# Mutating a nanobody against the UPF0102 protein DC083_04190

The surface this nanobody covered on DC083_04190, a UPF0102 protein from Ignatzschineria, had two main parts. One was the face of a helix near the N-terminus, mixing polar and hydrophobic side chains. The other was a neighbouring strand near the C-terminus, with the loop leading into it.

Target sequence: MTTHKAIGQQGEAIAQNYLIAQGCTILRTNYHSRYGEIDIIAEDSAGVLLFIEVKYRKNEFFASAASSVTSQKLQKIAQTIACYLQQYPTTQPLRIDLITIIGQSPYQIDWLQNITL

Starting nanobody: QVQLQESGGGLVQAGGSLRLSCTTSGFTSGIRILSWFRQAPGEEREFVGAINVRSGRKYYADSVKGRFTISRDNAKNTFYLQMNSLKTEDTAVYYCAAISYDPSIEVAFAYWGQGTQVTVSS

Co-folded model of the target and the binder:
């Protein structure tokens, strides 16, 4: 039992609260497929369907390094999105985003949109 | 120094009511949202409800809609959760949370209170 798991759960709660503050609607949390998982699925105020990865970093030095999501992780996310869309078909525009939670309380929040570009 | 301080937790019988308070201090301005979360032992922290500070729009988890009401008293810097028709599954530590935004550096910050215990007995 490590503090990493407890920090991960707090980070996802922080990210949910932040997305609500930005006018988003939270649709699901912790969506799992056989290929992987998506931390948060949300809809922004413009109707864009957001697939959000949440990461925790202990300081700004690590936050700079965390802006890169590996190609393996992106492939797993893409496969899980495909599973989601088979269950819940949509014509909405889609986007994959990263929310990084930095430090300790008060946690700094960084939202990097469209990490597939 | 920014602080969130919860109060009003306690023991209550099922079907009863309880009002939680969260006093905010040290924020210069820029609170965007005030929220309640809860956590039962062995469970993940769960969203309960929130208020957008500027618009006054309120959000509730499905599990509490119709039973819980969020309100705010700006004169007292106090944010409330009125809990009615309480059930044993409402037993949890309740946390006040805030998101602030500093436009000068374009950074958002997340704050948690220390939590207050609510216990609903049958």
């Amino acid at each position: 039992m490590t503090t990493h798991k407890a920090i991960g759960q707090q980070g996802e709660a922080i990210a949910q609260n932040y997305l609500i503050a930005q006018g988003c609607t939270i649709l699901r949390t912790n969506y799992h497929s056989r290929y992987g998982e998506i931390d948060i699925i949300a809809e922004d105020s413009a109707g864009v369907l957001l697939f959000i990865e949440v990461k925790y970093r202990k300081n700004e030095f690590f936050a700079s390094a965390a802006s890169s999501v590996t190609s393996q992780k992106l492939q797993k996310i893409a496969q899980t999105i495909a599973c989601y869309l088979q269950q819940y078909p949509t014509t909405q525009p889609l986007r994959i985003d990263l929310i990084t939670i930095i430090g300790q309380s008060p946690y700094q929040i960084d939202w990097l949109q469209n990490i597939t570009l | 120094q920014v602080q969130l301080q919860e109060s009003g937790g306690g023991l209550v019988q099922a079907g009863g009511s309880l009002r939680l308070s969260c006093t905010t201090s040290g924020f210069t301005s820029g609170i965007r949202i005030l929220s309640w979360f809860r956590q039962a032992p062995g469970e993940e922290r769960e969203f309960v409800g929130a208020i957008n500070v500027r618009s006054g729009r309120k959000y509730y988890a499905d599990s509490v809609k119709g039973r819980f009401t969020i309100s705010r008293d700006n004169a007292k810097n106090t944010f409330y959760l009125q809990m009615n028709s309480l059930k044993t599954e409402d037993t949890a530590v309740y946390y006040c949370a805030a998101i602030s935004y500093d436009p000068s550096i374009e950074v958002a910050f997340a704050y948690w209170g220390q939590g207050t215990q609510v216990t609903v007995s049958s």

Every structure and outcome here was computed by a predictive model, and none was measured. Residues are numbered sequentially along each chain, not by an antibody scheme.

At the start, the nanobody's CDR1, CDR2 and framework lay against the helix, while CDR3 touched the helix and paired with the strand through backbone hydrogen bonds. Each mutant was made from, and compared with, the best design so far, called the working design.

## I99P

I99P, in CDR3, gave a predicted loss. The isoleucine had rested against the target's N17 and Y18, and the mutant could not be placed reliably. Proline restricts the backbone and lacks an amide hydrogen, so it may have distorted CDR3.

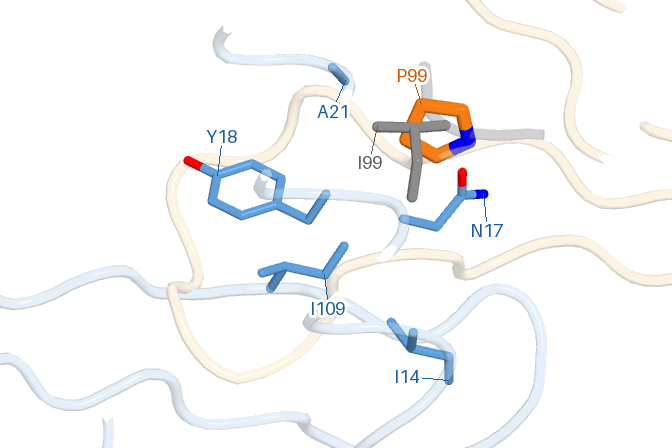
I99P laid onto the earlier pose near target N17 and Y18, with the old side chain gray, the new one orange and target residues blue. Here and below, any dashes link polar atoms that lie close in one sampled model; the description keeps to bonds found in a majority of the models.

## V107K+F109Y

The CDR3 pair V107K+F109Y also brought a predicted loss. Both original residues had touched the target's Q108, and the phenylalanine had reached P106 too. No dependable binding geometry emerged, and neither mutation could be blamed individually.

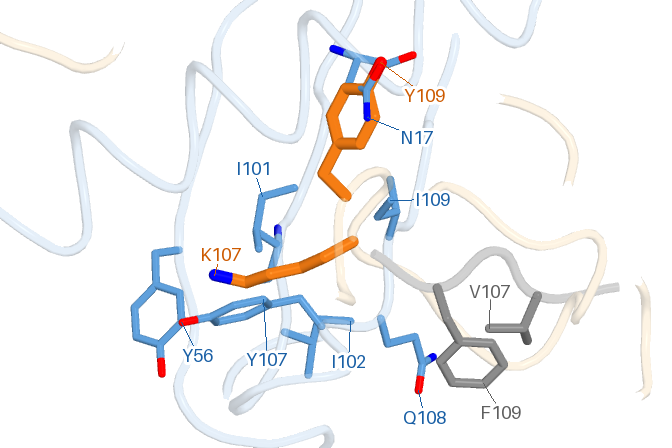
V107K+F109Y laid onto the earlier pose near target Y107, Q108 and I109.

## I33L+A108S

I33L+A108S produced a large predicted gain and became the working design. In CDR1, leucine kept the contacts with the target's I20 and A21 and added N17. In CDR3, serine retained the contact with target Y18 and the backbone hydrogen bond to I109. Leucine's shape may have suited the helix better, but the two contributions were never separated.

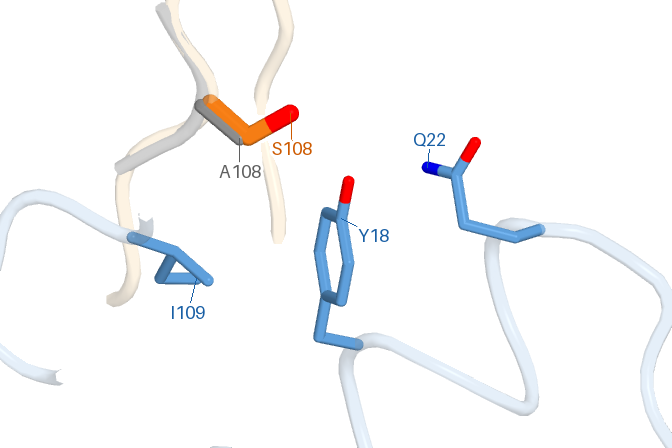
A108S beside target Y18, Q22 and I109.

## V107K

On its own, V107K gave a predicted gain and was carried forward. Where valine had leaned on the target's Q108, lysine formed a salt bridge with its D110. Elsewhere, binder E44 no longer sat near the like-charged target E12, and binder F109 left target P106. Either electrostatic change could have helped.

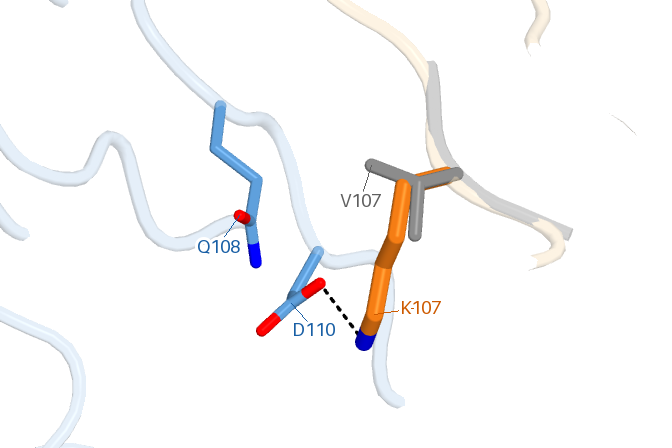
V107K with target Q108 and D110.

## Y59F+S108I

A large predicted loss followed Y59F+S108I. The CDR2 tyrosine had touched target I20, and the serine had sat against target Y18 and I109. The mutant's placement was uncertain, leaving open whether the missing hydroxyls or the branched isoleucine mattered.

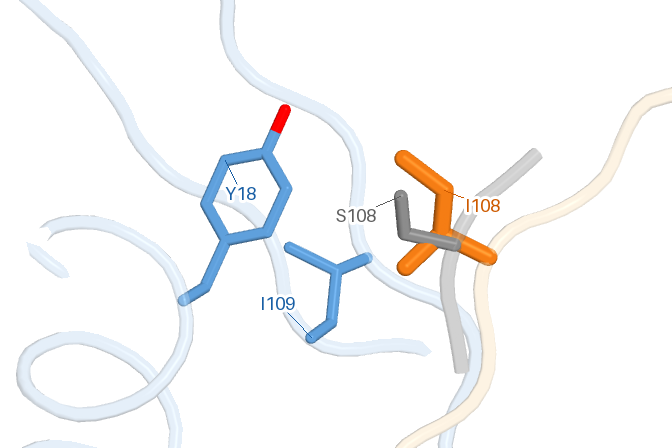
S108I beside target Y18 and I109.

## A97K+S108K

A97K+S108K, both in CDR3, caused a large predicted loss. The alanine had only grazed target N17, while the serine had adjoined Y18 and I109. No convincing complex formed, perhaps because long, charged side chains were hard to accommodate at one or both sites.

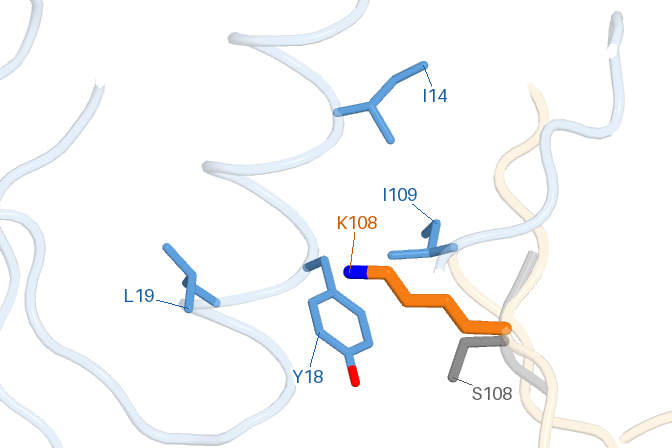
S108K laid onto the earlier pose near target I14, Y18, L19 and I109.

## S35G

Trimming CDR1 with S35G led to a large predicted loss. Serine had hydrogen-bonded to the target's N17, which glycine hardly reached. Losing that bond, or loosening the backbone, apparently outweighed a restored contact between binder F109 and target P106.

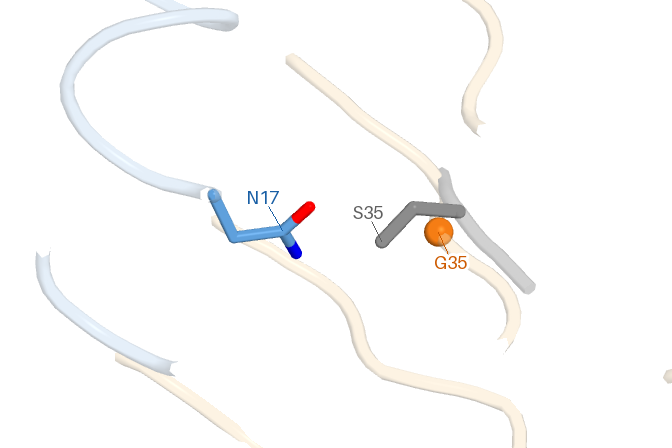
S35G opposite target N17.

## S108W

S108W delivered a predicted gain and joined the working design. Tryptophan kept the contacts with target Y18 and I109, including the backbone hydrogen bond, and extended to Q22. Its broad ring probably covered the junction of helix and strand more fully.

Elsewhere, binder Q1 met target P106, and binder E44 hydrogen-bonded to target N30 while returning close to E12. The gain came even though binder K107 lost its salt bridge.

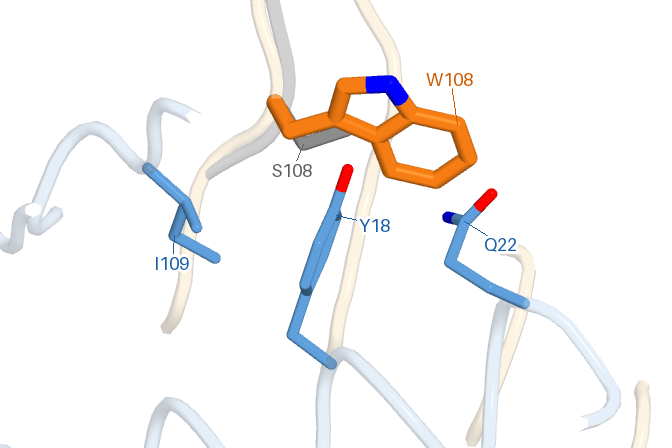
S108W among target Y18, Q22 and I109.

## W108R

With W108R, the result was a large predicted loss. Arginine lay against target Y18, hydrogen-bonded to it and preserved the backbone pairing, but gave up the packing against Q22 and I109. A flexible, charged side chain seemed a poor substitute for a ring on this partly hydrophobic patch.

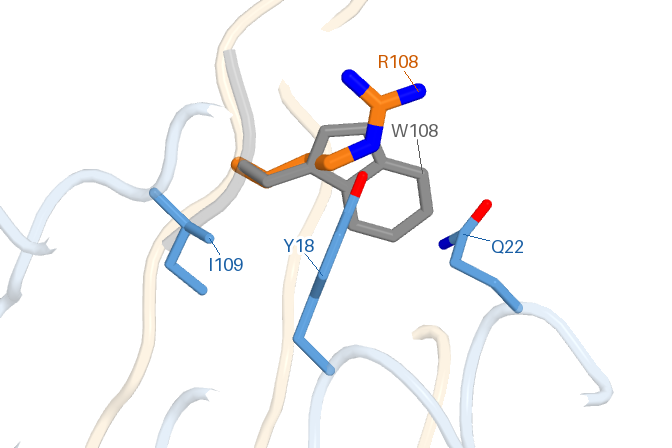
W108R with target Y18, Q22 and I109.

## S35L

S35L came out as a large predicted loss. Leucine's side chain could not replace serine's hydrogen bond to target N17, and the mutant found no reliable position. Hydrophobic bulk may also have crowded that polar residue.

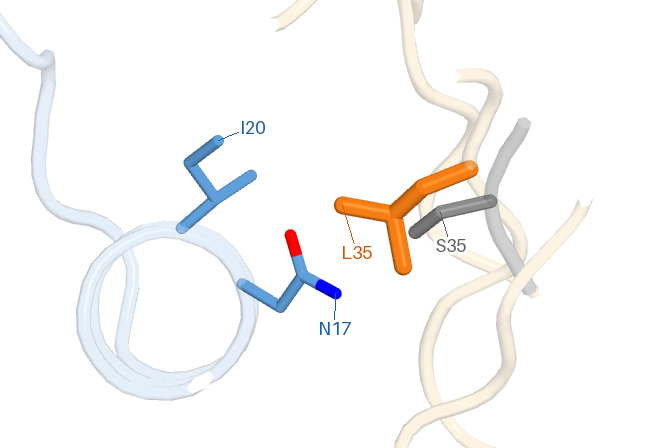
S35L near target N17 and I20.

## F109Y

F109Y left predicted binding essentially unchanged and was not kept. Both rings lay against the target's P106 and Q108, and the added hydroxyl found no new partner. Since V107K alone had helped, the earlier loss from combining them remained unexplained, although the surrounding sequence had since changed.

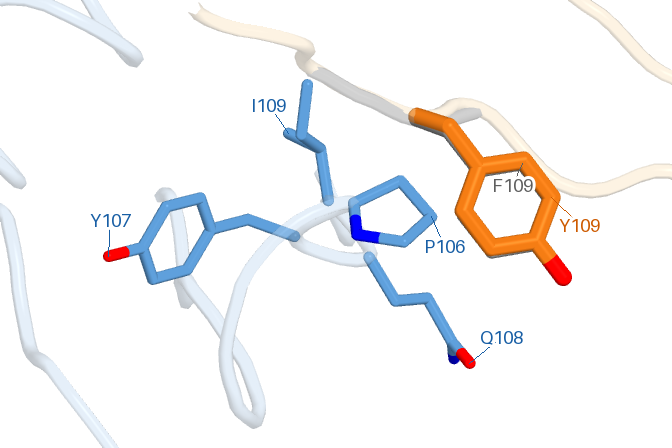
F109Y alongside target P106, Y107, Q108 and I109.

## Y111W

Enlarging a CDR3 ring with Y111W made little predicted difference, so the tyrosine stayed. Tryptophan touched the same target residue, P106, and its extra surface reached nothing new.

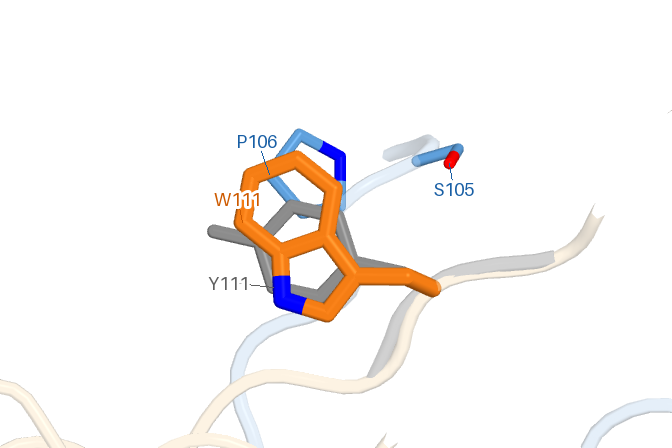
Y111W next to target S105 and P106.

## S35D

S35D resulted in a large predicted loss. Aspartate still hydrogen-bonded to target N17, so that bond alone was not enough. Burying a negative charge may have been costly, and binder E44 also lost its hydrogen bond to target N30. Together with glycine and leucine, this suggested that the site needed a small, neutral hydrogen-bonding group.

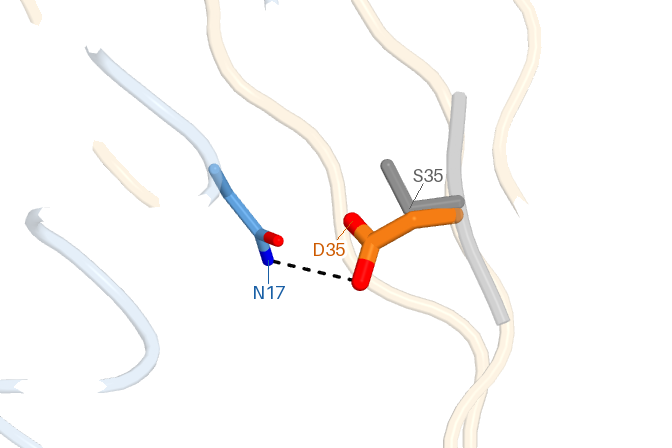
S35D facing target N17.

## W108I

Replacing the ring through W108I brought a large predicted loss. Isoleucine held on to target Y18 and I109, with the backbone bond intact, but fell short of Q22. Hydrophobicity alone did not appear to satisfy this position.

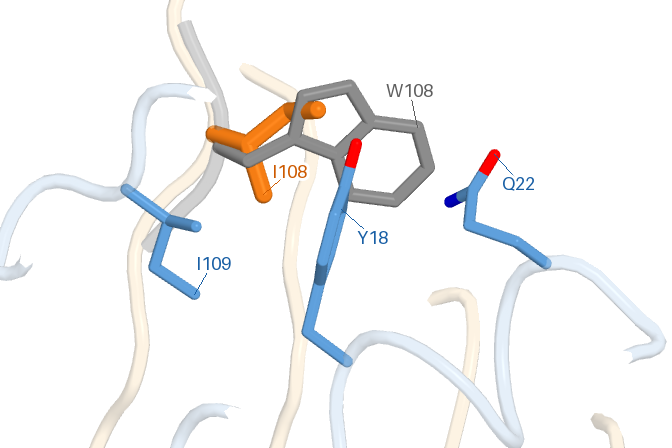
W108I near target Y18, Q22 and I109.

## Y111F

The prediction held about steady for Y111F, which was not adopted. Phenylalanine met target P106 as tyrosine had, suggesting that the hydroxyl was dispensable. Binder A110 lost its contact with target I109 at no evident cost.

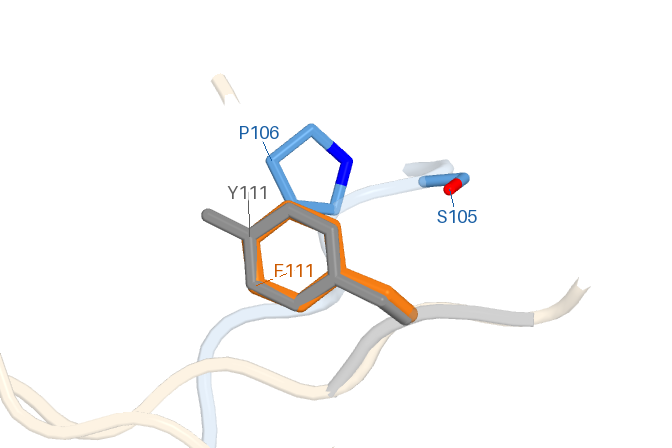
Y111F beside target S105 and P106.

## Y111M

Y111M was likewise predicted to be about neutral, and the working design stood. Methionine preserved the contact with target P106, so that interaction did not seem to require an aromatic ring.

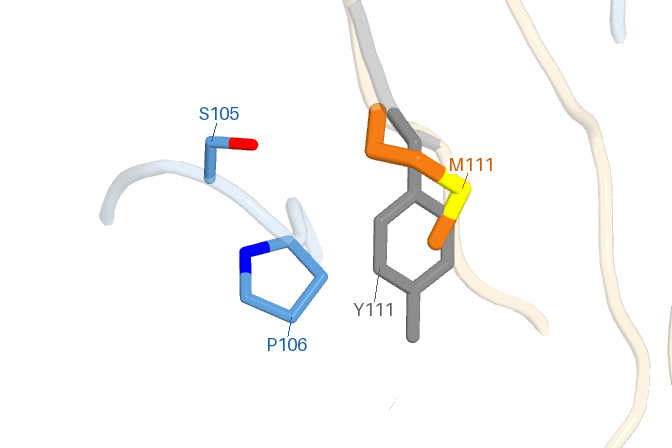
Y111M with target S105 and P106.

## L33Y

In CDR1, L33Y produced a large predicted loss. Leucine had spanned the target's N17, I20 and A21, whereas tyrosine touched only A21 and hydrogen-bonded to its backbone. Binder I99 also lost contact with A21. The larger ring probably spoiled the fit along the helix, and the return of binder K107's salt bridge did not compensate.

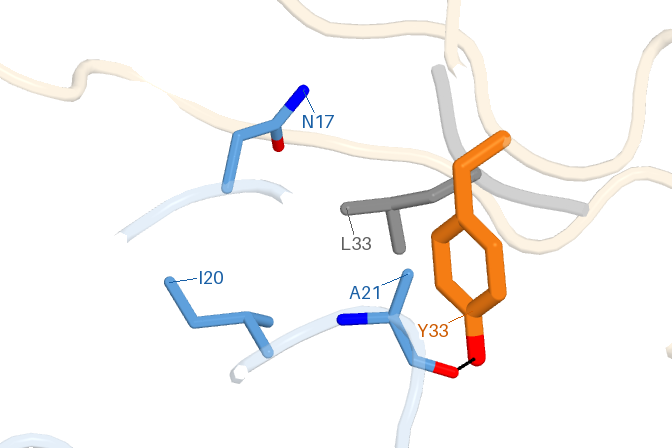
L33Y against target N17, I20 and A21.

## W108V

W108V gave a large predicted loss. Like isoleucine, valine retained target Y18 and I109 but missed Q22, and binder W112 lost its hydrogen bond to target Q10. Serine had also lacked the Q22 contact yet trailed tryptophan by less, so branching next to the backbone may have carried its own penalty.

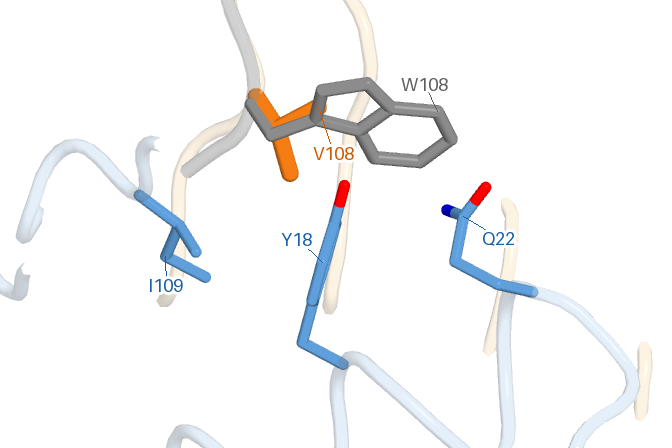
W108V beside target Y18, Q22 and I109.

## I99L+F109G

The CDR3 pair I99L+F109G led to a large predicted loss. Leucine kept target N17 and Y18 but lost A21, while glycine gave up the ring's packing against P106 and Q108. Binder K107 and W108 also parted from target Q108 and Q22, respectively. The loop may have loosened as a whole, though neither mutation was tested alone.

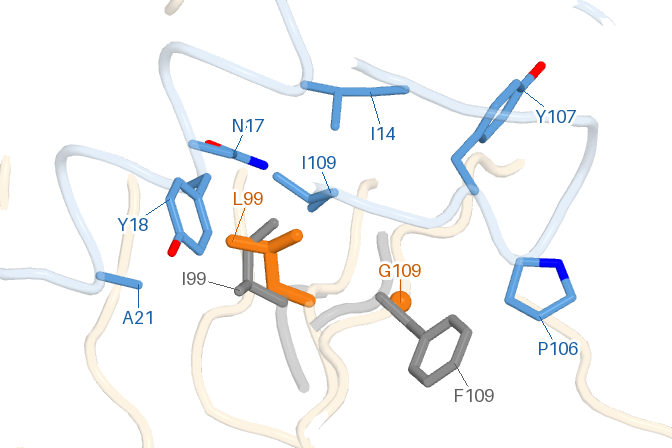
I99L+F109G with target N17, Y18, A21, P106 and Y107.

## The final design

The best design overall was the S108W mutant, carrying I33L+V107K+A108W relative to the start. It showed a large predicted gain over the starting nanobody, and its interface was modelled with confidence.

Final sequence: QVQLQESGGGLVQAGGSLRLSCTTSGFTSGIRLLSWFRQAPGEEREFVGAINVRSGRKYYADSVKGRFTISRDNAKNTFYLQMNSLKTEDTAVYYCAAISYDPSIEKWFAYWGQGTQVTVSS

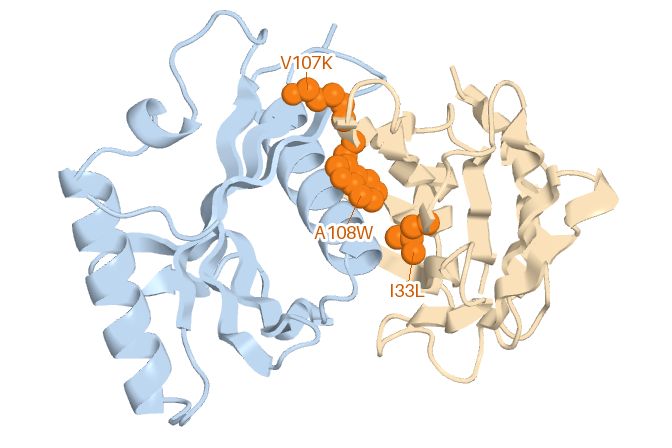
The final complex, with the target pale blue, the binder pale orange and side chains that differ from the start as orange spheres.

## What this target wants from a binder

Along the target's helix, the predictions favored a small, neutral hydrogen-bond partner for N17 among hydrophobic neighbours. Binder S35 filled that role, while glycine, leucine and aspartate each brought large predicted losses. Beside it, the aliphatic L33 and I99 covered target N17, Y18, I20 and A21. Tyrosine at binder position 33 and proline at 99 were disfavored.

Along the strand, the favored design paired the backbones of binder residues 108 and 110 with target I109 and Y107. Position 108 did best with tryptophan, which also reached target Y18 and Q22. Serine was workable there, whereas arginine, isoleucine and valine were choices to avoid. Lysine was preferred to valine at binder position 107, although its salt bridge was absent from the final complex.

Around target P106, the predictions were more permissive. Binder position 109 accepted phenylalanine or tyrosine in the final background, and 111 accepted all the aromatic residues tried as well as methionine, making these the positions with the most room for variation.